# Reshaping a minibinder for a Mucor plumbeus protein

The target was a reverse transcriptase zinc-binding domain-containing protein from Mucor plumbeus, or possibly one domain of it. Its site was a largely helical surface of aromatic and aliphatic side chains, with adjoining loops and several charged residues.

Target sequence: MSIYNSEFYQVNCLFCLQDSETIPHFFFFCPIKSSFWTQLIDEFLWPGTTIQDIQAALTTLNFERISVKPFCPYAPTVILIIAISELWKSHWRFVVDQIPFHPNIVVSATSAALKKRFAEDHLSDFQ

Starting binder, 71 residues: NLFEFILDVIIDMEEDFKNMIKRYLKREKKDSEETKKFIAKAYKKQPYFLSLLSKYAIKALEEELKKKKNQ

Predicted starting complex, target first:
């Protein structure tokens, strides 16, 4: 038996119960995670941005193809890094603390974290 | 500074993850097979995510250093 834990690679996702919980499924393509990303795209990113675009940007560390909506004050890198961080936290809060994963709440948490960072970065503007 | 931003995210996530594991271990029987499976599963995925953020932090630092040399 491999210590690599092929059992964990083959274990069904706790949210959808149908697919193996691979790394791409865990972060992007589980239906509830896809719903989160779709809502995040609708909130911050240029229309037509796909989840595959986000996956490519995060895995290659190349954000040149990610554009934000007009007048969005946040950089694509900041948006996506905070978003995947909040997704990670919310996943484990569901598993550990039994707090439901709600895509709209995770987007709101992402938005709140972005606002907090933006305010902190611009405090010197008032001094 | 993008490097400092990514570092802050990494630190926050490490603390959050550790605190979640501690809460889990306080509520569950530490020696159970379910607990051992949970810990193994959680720590299998965390290195992947931290590795991703670390690579980006290094890239951001390198770009900052290049800007200082060109000025």
């Amino acid at each position: 038996m491999s210590i690599y834990n092929s059992e964990f690679y083959q274990v069904n996702c706790l949210f959808c119960l149908q697919d193996s919980e691979t790394i791409p499924h865990f972060f992007f393509f589980c239906p509830i995670k896809s719903s989160f990303w779709t809502q995040l795209i609708d909130e911050f990113l240029w229309p037509g941005t796909t989840i595959q675009d986000i996956q490519a940007a995060l895995t290659t560390l190349n954000f040149e193809r990610i554009s934000v909506k007009p007048f969005c004050p946040y950089a694509p890198t900041v948006i996506l890094i905070i978003a995947i961080s909040e997704l990670w936290k919310s996943h484990w809060r569901f598993v550990v603390d039994q707090i439901p994963f709600h895509p709209n709440i995770v987007v709101s948490a992402t938005s709140a974290a972005l606002k907090k960072r933006f305010a902190e970065d611009h405090l010197s503007d008032f001094q | 500074n993008l490097f400092e931003f990514i570092l802050d995210v990494i630190i926050d996530m490490e603390e959050d993850f550790k605190n979640m594991i501690k809460r889990y271990l306080k509520r569950e029987k530490k020696d159970s097979e379910e607990t051992k499976k949970f810990i193994a599963k959680a720590y299998k995925k965390q290195p992947y995510f931290l590795s991703l953020l670390s690579k980006y932090a290094i890239k951001a630092l390198e770009e900052e250093l290049k800007k200082k040399k060109n000025q």

All structures and effects on binding described here were inferred by computation, not measured. Each round made replacements in the template, meaning the best binder so far, which changed only when a variant outperformed it.

## The two binder helices

Round 1 put leucine in place of Lys37, valine in place of Ala40 and valine in place of Leu52, and matched the template in silico. Positions 37 and 40 had no steady contact before or after. On helix 2, Leu52 had rested against target Leu58, whereas the shorter valine only grazed target Leu61, a loss that seemed tolerable.

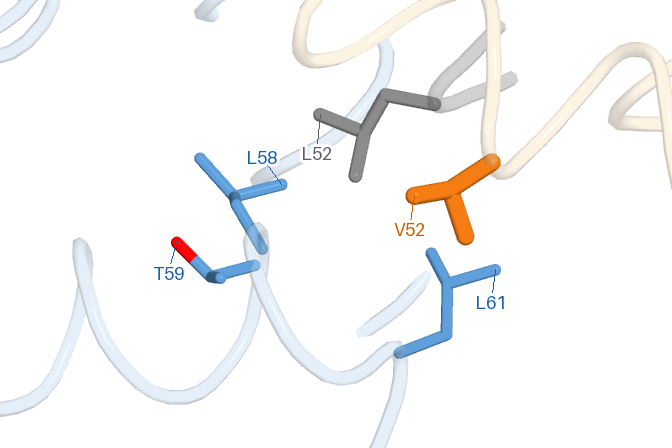
Valine (orange) in place of Leu52 (gray), with target Leu58, Thr59 and Leu61 (blue). In every panel, a dashed line is a polar contact in that particular model; the text follows the consensus of the predictions, so the two can differ.

With histidine in place of Phe5 and arginine in place of Lys45, round 2 underperformed. No reliable binding pose emerged. Phe5, on helix 1, had covered target Val78, Ile81, Ile82 and Arg117, while Lys45 had paired with target Glu21. Polar histidine may have suited that greasy patch poorly, though either replacement could have been responsible.

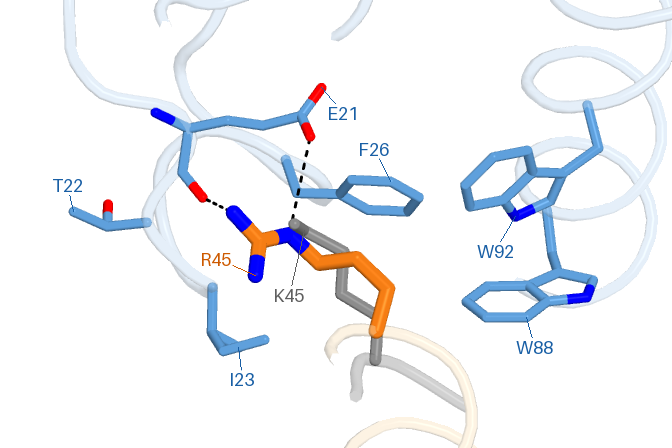
Arginine in place of Lys45, near target Glu21, Phe26 and Trp88.

Round 3, threonine in place of both Leu2 and Arg23, underperformed in silico. The binder could not be placed with confidence. Leu2 had only brushed target Thr77, so losing Arg23's salt bridge to target Asp97 was the likelier cause.

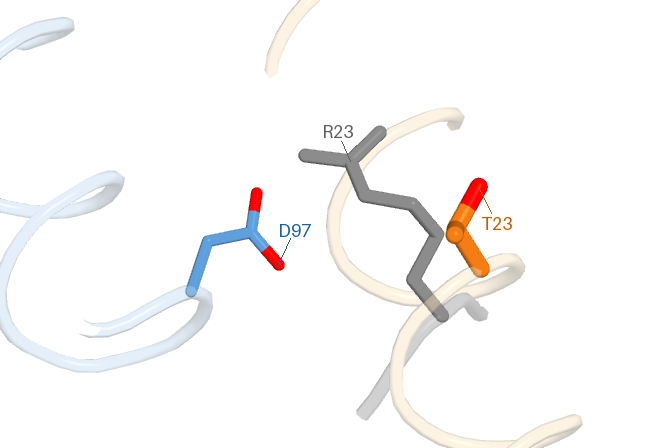
Threonine in place of Arg23, near target Asp97.

Glutamate in place of Leu2 and histidine in place of Ala40 left round 4 level with the template. Position 2 still skimmed target Thr77, and position 40 remained without a steady partner.

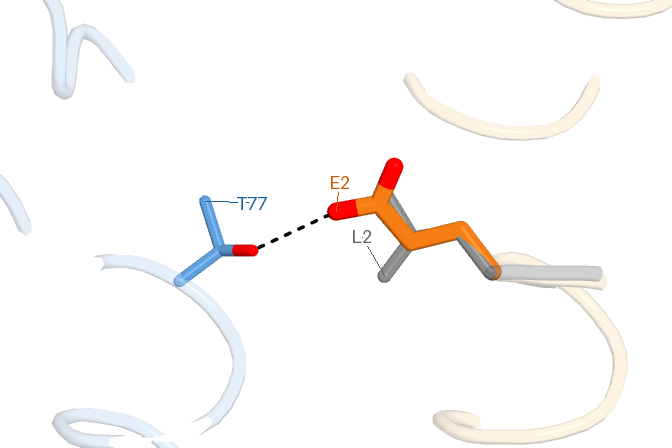
Glutamate in place of Leu2, beside target Thr77.

## Around target Trp88 and Trp92

Round 5 introduced aspartate in place of Glu34 and leucine in place of Lys45, and outperformed the template in silico. Position 34 made no lasting contact either way. Lys45 had lain across target Ile23, Phe26 and Trp88 while pairing with target Glu21. Leucine gave up the salt bridge but kept both aromatic partners, suggesting that this spot preferred hydrocarbon to charge. Both replacements were carried forward.

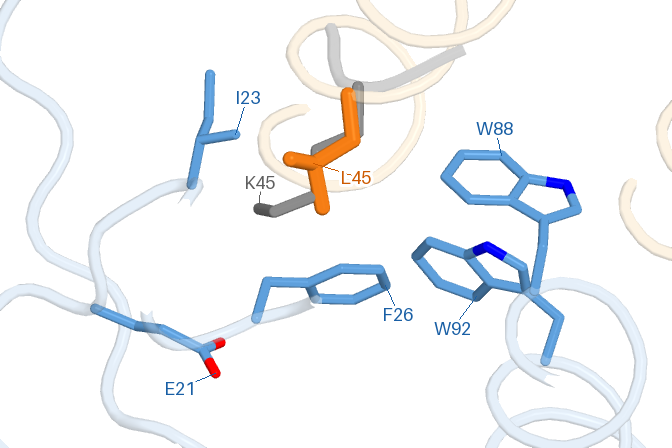
Leucine in place of Lys45, with target Glu21, Phe26 and Trp88.

Asparagine in place of Lys41 and alanine in place of Leu45 underperformed in round 6. Asparagine lost the salt bridge to target Glu21, and alanine reached target Trp88 but no longer Phe26. Both side chains were plausibly too short.

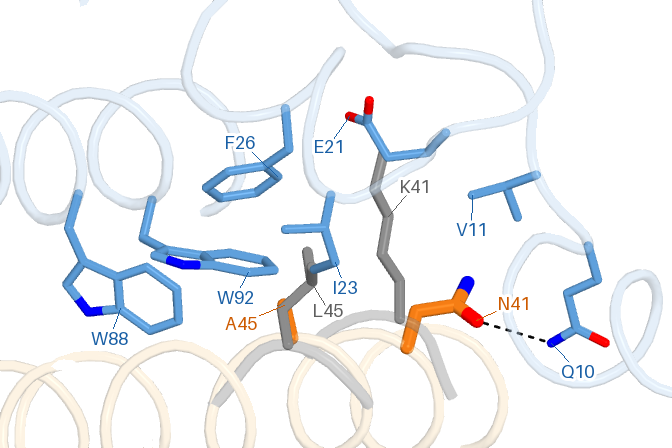
Asparagine in place of Lys41 and alanine in place of Leu45, near target Glu21, Phe26 and Trp88.

Round 7 combined asparagine in place of Phe5, phenylalanine in place of Met20 and arginine in place of Glu33, and underperformed badly. No dependable pose was found. Glu33 had lacked a steady partner, so suspicion fell on another polar residue at position 5, or on a rigid ring where flexible Met20 had met target Trp92 and Val96.

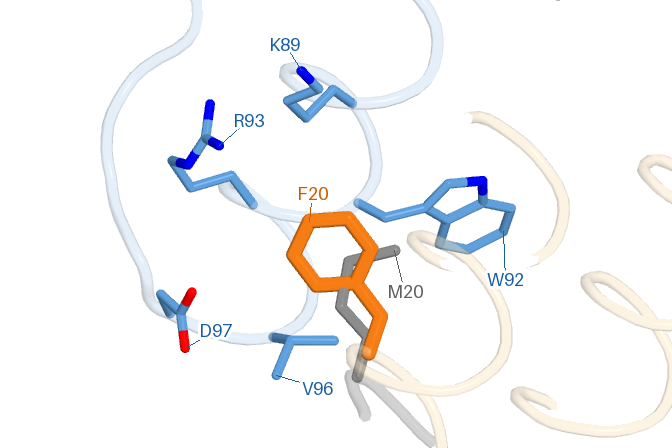
Phenylalanine in place of Met20, near target Trp92 and Val96.

In round 8, glutamate in place of Asp12 and tyrosine in place of Phe38 underperformed in silico. Glu12 kept the charge but lost the salt bridge to target Lys89. Tyr38 stayed on target Trp92 and Val95 but traded target Val96 for Val11 and Leu14. Either shift could have mattered.

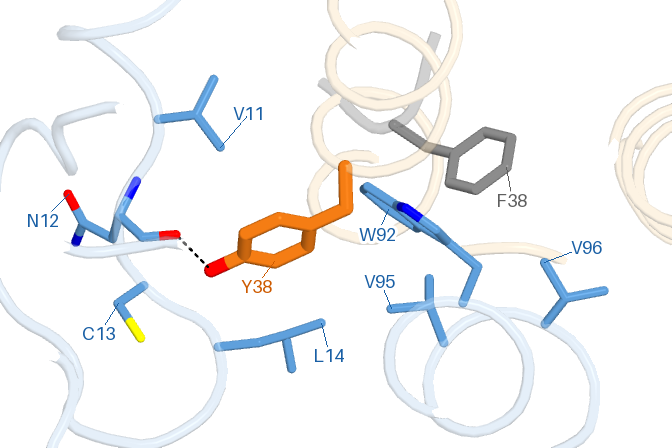
Tyrosine in place of Phe38, among target Val11, Leu14, Trp92 and Val96.

## The flanks of the aromatic patch

Round 9, with leucine in place of Phe5 and serine in place of Met13, outperformed the template. Leu5 retained target Val78 and Arg117 while releasing Ile81 and Ile82, and serine lost methionine's contact with target Trp88. Those losses did not explain the gain, although binder Lys44 and Lys59 picked up hydrogen bonds to the target backbone at Glu21 and Leu61, respectively. This variant became the template.

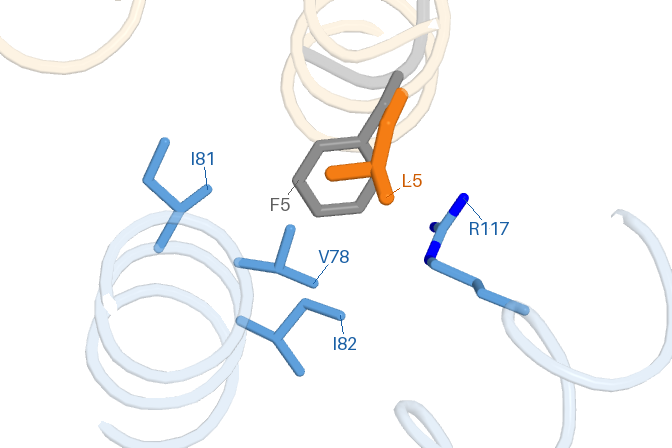
Leucine in place of Phe5, with target Val78, Ile81, Ile82 and Arg117.

Leucine in place of Arg27 and tryptophan in place of Leu52 underperformed by a wide margin in round 10. The binder's placement became uncertain. A leucine side chain could not reproduce Arg27's hydrogen bond to the backbone of target Val96, and tryptophan may have been too bulky beside target Leu58.

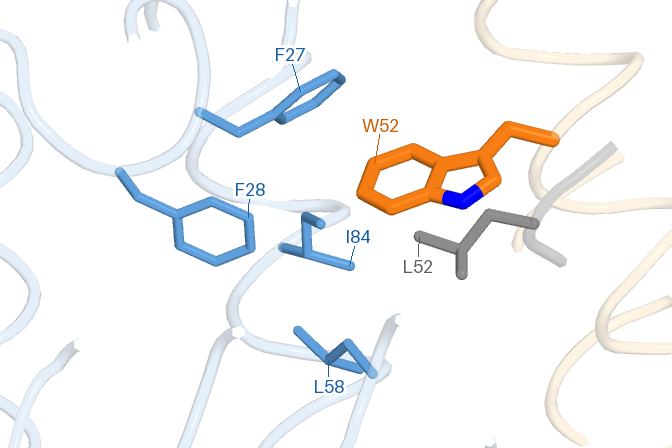
Tryptophan in place of Leu52, near target Phe27, Leu58 and Ile84.

Round 11 tried lysine in place of Tyr48 and methionine in place of Lys59, and heavily underperformed in silico. Lys48 kept target Ile23 but lost Phe27, while Met59 touched target Leu61 without the former backbone hydrogen bond. Aromatic packing, that bond or both probably mattered.

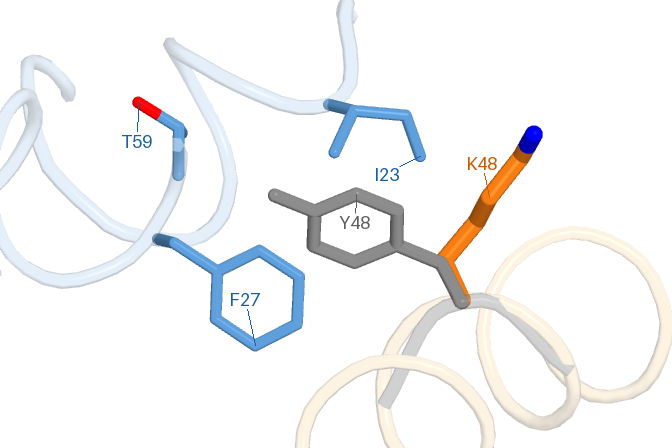
Lysine in place of Tyr48, beside target Ile23 and Phe27.

Lysine in place of Leu2 and threonine in place of Met20 made little difference in round 12. Position 2 remained peripheral. Threonine lost target Arg93 but still met Trp92 and Val96, which apparently sufficed.

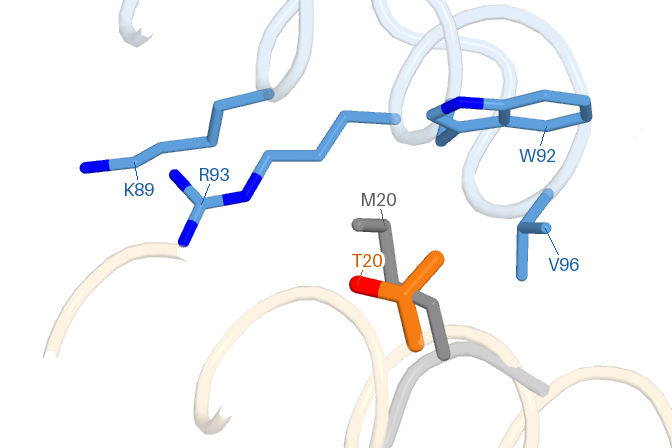
Threonine in place of Met20, with target Trp92, Arg93 and Val96.

## Helix 2 and the target's loops

Round 13 placed tyrosine in place of Lys55 and phenylalanine in place of Tyr56, and underperformed sharply. Tyr55 settled against target Leu61, while Phe56 lost tyrosine's contact with target Phe63. Binder Lys44 and Lys59 also lost their hydrogen bonds to the target backbone, though the contacts did not clearly explain so large a drop.

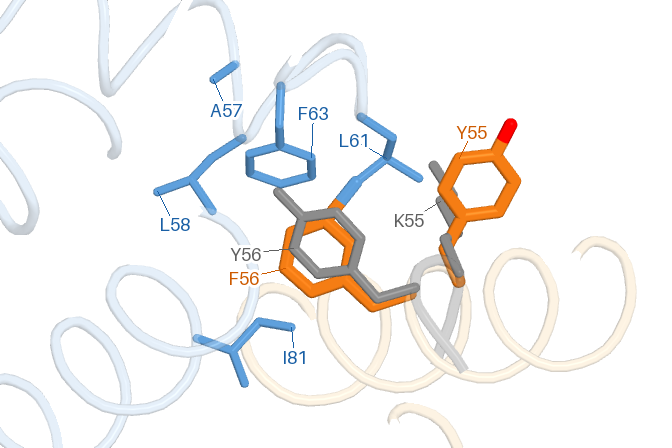
Tyrosine in place of Lys55 and phenylalanine in place of Tyr56, near target Leu58, Leu61 and Phe63.

In round 14, valine in place of Ile39, arginine in place of Lys41 and serine in place of Tyr56 together outperformed the template in silico. Position 39 had no steady contact in either form. Like lysine, Arg41 lay against target Val11 and Trp92, hydrogen-bonded to the backbone of target Asn12 and paired with target Glu21, but it also reached target Leu14.

Serine gave up most of Tyr56's packing against target Leu58, Leu61, Phe63 and Ile81, so that ring was dispensable in this combination. Arginine's longer reach may have helped, but its effect was not isolated. All three replacements were kept.

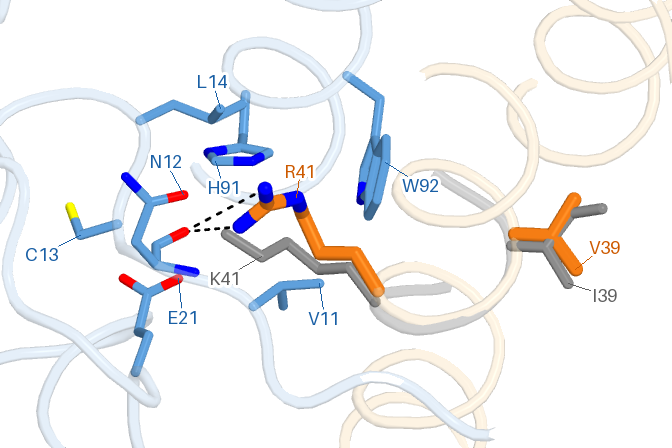
Arginine in place of Lys41 and valine in place of Ile39, with target Val11, Asn12, Leu14 and Glu21.

## The middle of the interface

Round 15, glutamate in place of Asp16 and isoleucine in place of Phe17, underperformed. Glu16 preserved the salt bridge to target Arg93, and Ile17 still touched target Trp88 and Trp92. The unchanged partners left the result unexplained, although a flat ring might fit tryptophans better than a branched chain.

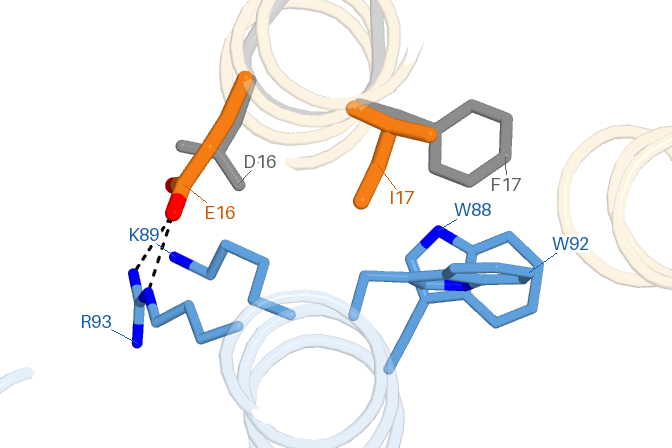
Glutamate in place of Asp16 and isoleucine in place of Phe17, near target Trp88, Trp92 and Arg93.

With phenylalanine in place of Leu45 and threonine in place of Tyr48, round 16 greatly underperformed in silico. The binder shifted, and position 45 left target Ile23, Phe26 and Trp88 for Val11. Thr48 made only glancing contacts where tyrosine had covered target Ile23 and Phe27. Excess bulk at one position and too little at the other could have dislodged the helix.

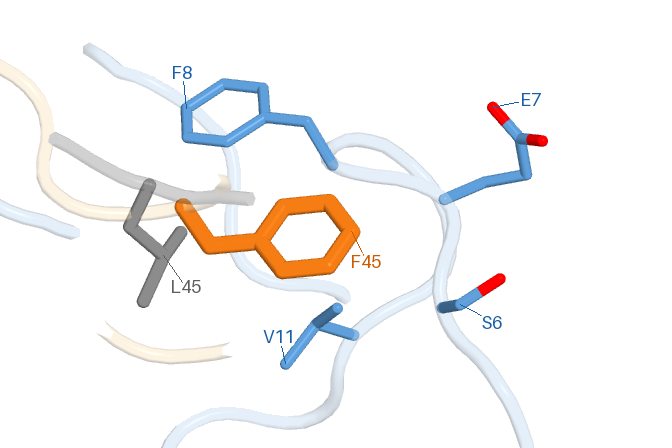
Phenylalanine in place of Leu45, with the old binder laid onto the new pose, near target Phe8 and Val11.

Round 17 brought methionine in place of both Ala40 and Lys44, plus lysine in place of Phe49, and underperformed severely. It yielded no trustworthy pose. Phe49 had nestled among target Phe27, Ile84, Ser85 and Trp88, probably a costly place for a charge. Ala40's contact with target Tyr9 and Lys44's hydrogen bond were also at stake.

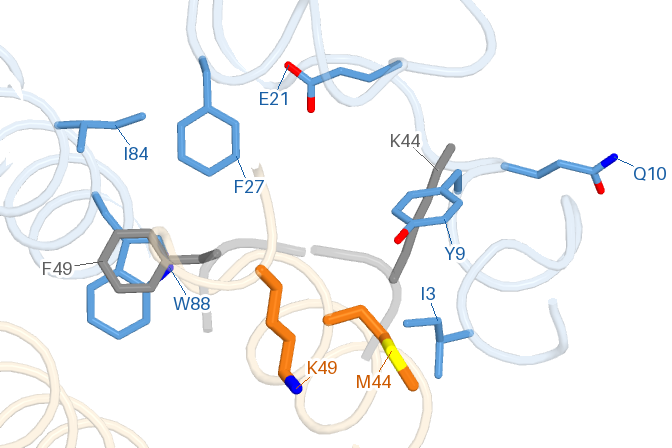
Lysine in place of Phe49 and methionine in place of Lys44, near target Glu21, Phe27 and Trp88.

Asparagine in place of Asp12 and alanine in place of Phe49 also underperformed by a large margin, in round 18. Again the arrangement was unresolved. Alanine presumably left Phe49's pocket unfilled, but asparagine also removed the charge that by then paired with target Arg117.

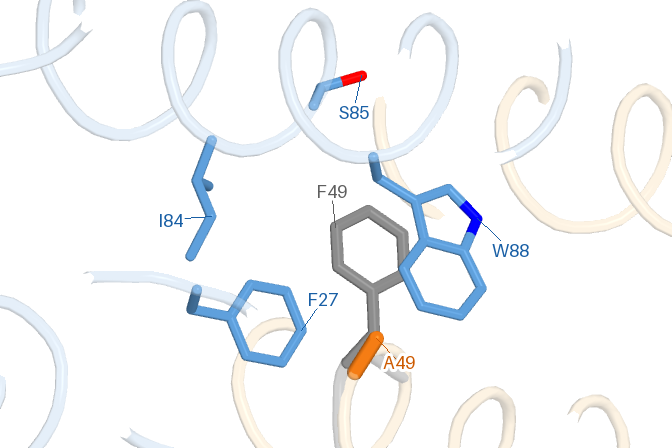
Alanine in place of Phe49, with target Phe27, Ile84, Ser85 and Trp88.

## The whole interface

The best design came from round 14 and far outperformed the start in silico, with a confidently predicted interface. It carried Leu5, Ser13, Asp34, Val39, Arg41, Leu45 and Ser56.

Final sequence: NLFELILDVIIDSEEDFKNMIKRYLKREKKDSEDTKKFVARAYKLQPYFLSLLSKSAIKALEEELKKKKNQ

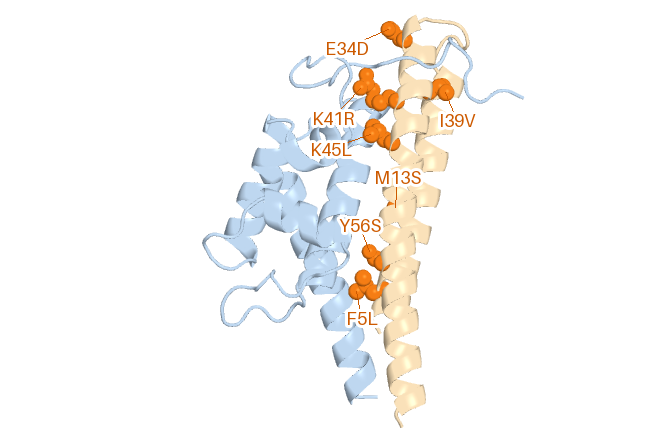
The final complex, with the target pale blue, the binder pale orange and side chains that differ from the start as orange spheres.

Because replacements always came together, preferences at single positions remain inferences. The predictions favored a hydrophobic binder core, with phenylalanines at 17, 38 and 49, a medium-sized leucine at 45 and tyrosine at 48, covering target Ile23, Phe26, Phe27, Trp88 and Trp92. They also favored a nonpolar residue at binder position 5 and a modest aliphatic one at 52.

Around that core, the favored binder matched the target's charges, with Asp12 and Asp16 facing target Arg117 and Arg93, and Arg23 and Arg41 facing target Asp97 and Glu21. Long basic side chains at binder positions 27, 44 and 59 donated hydrogen bonds to the target backbone. The predictions disfavored variants that stripped the rings from 48 or 49, put large aromatics at 20, 45 or 52, made position 5 polar, or neutralized the charges at 12, 23 or 41.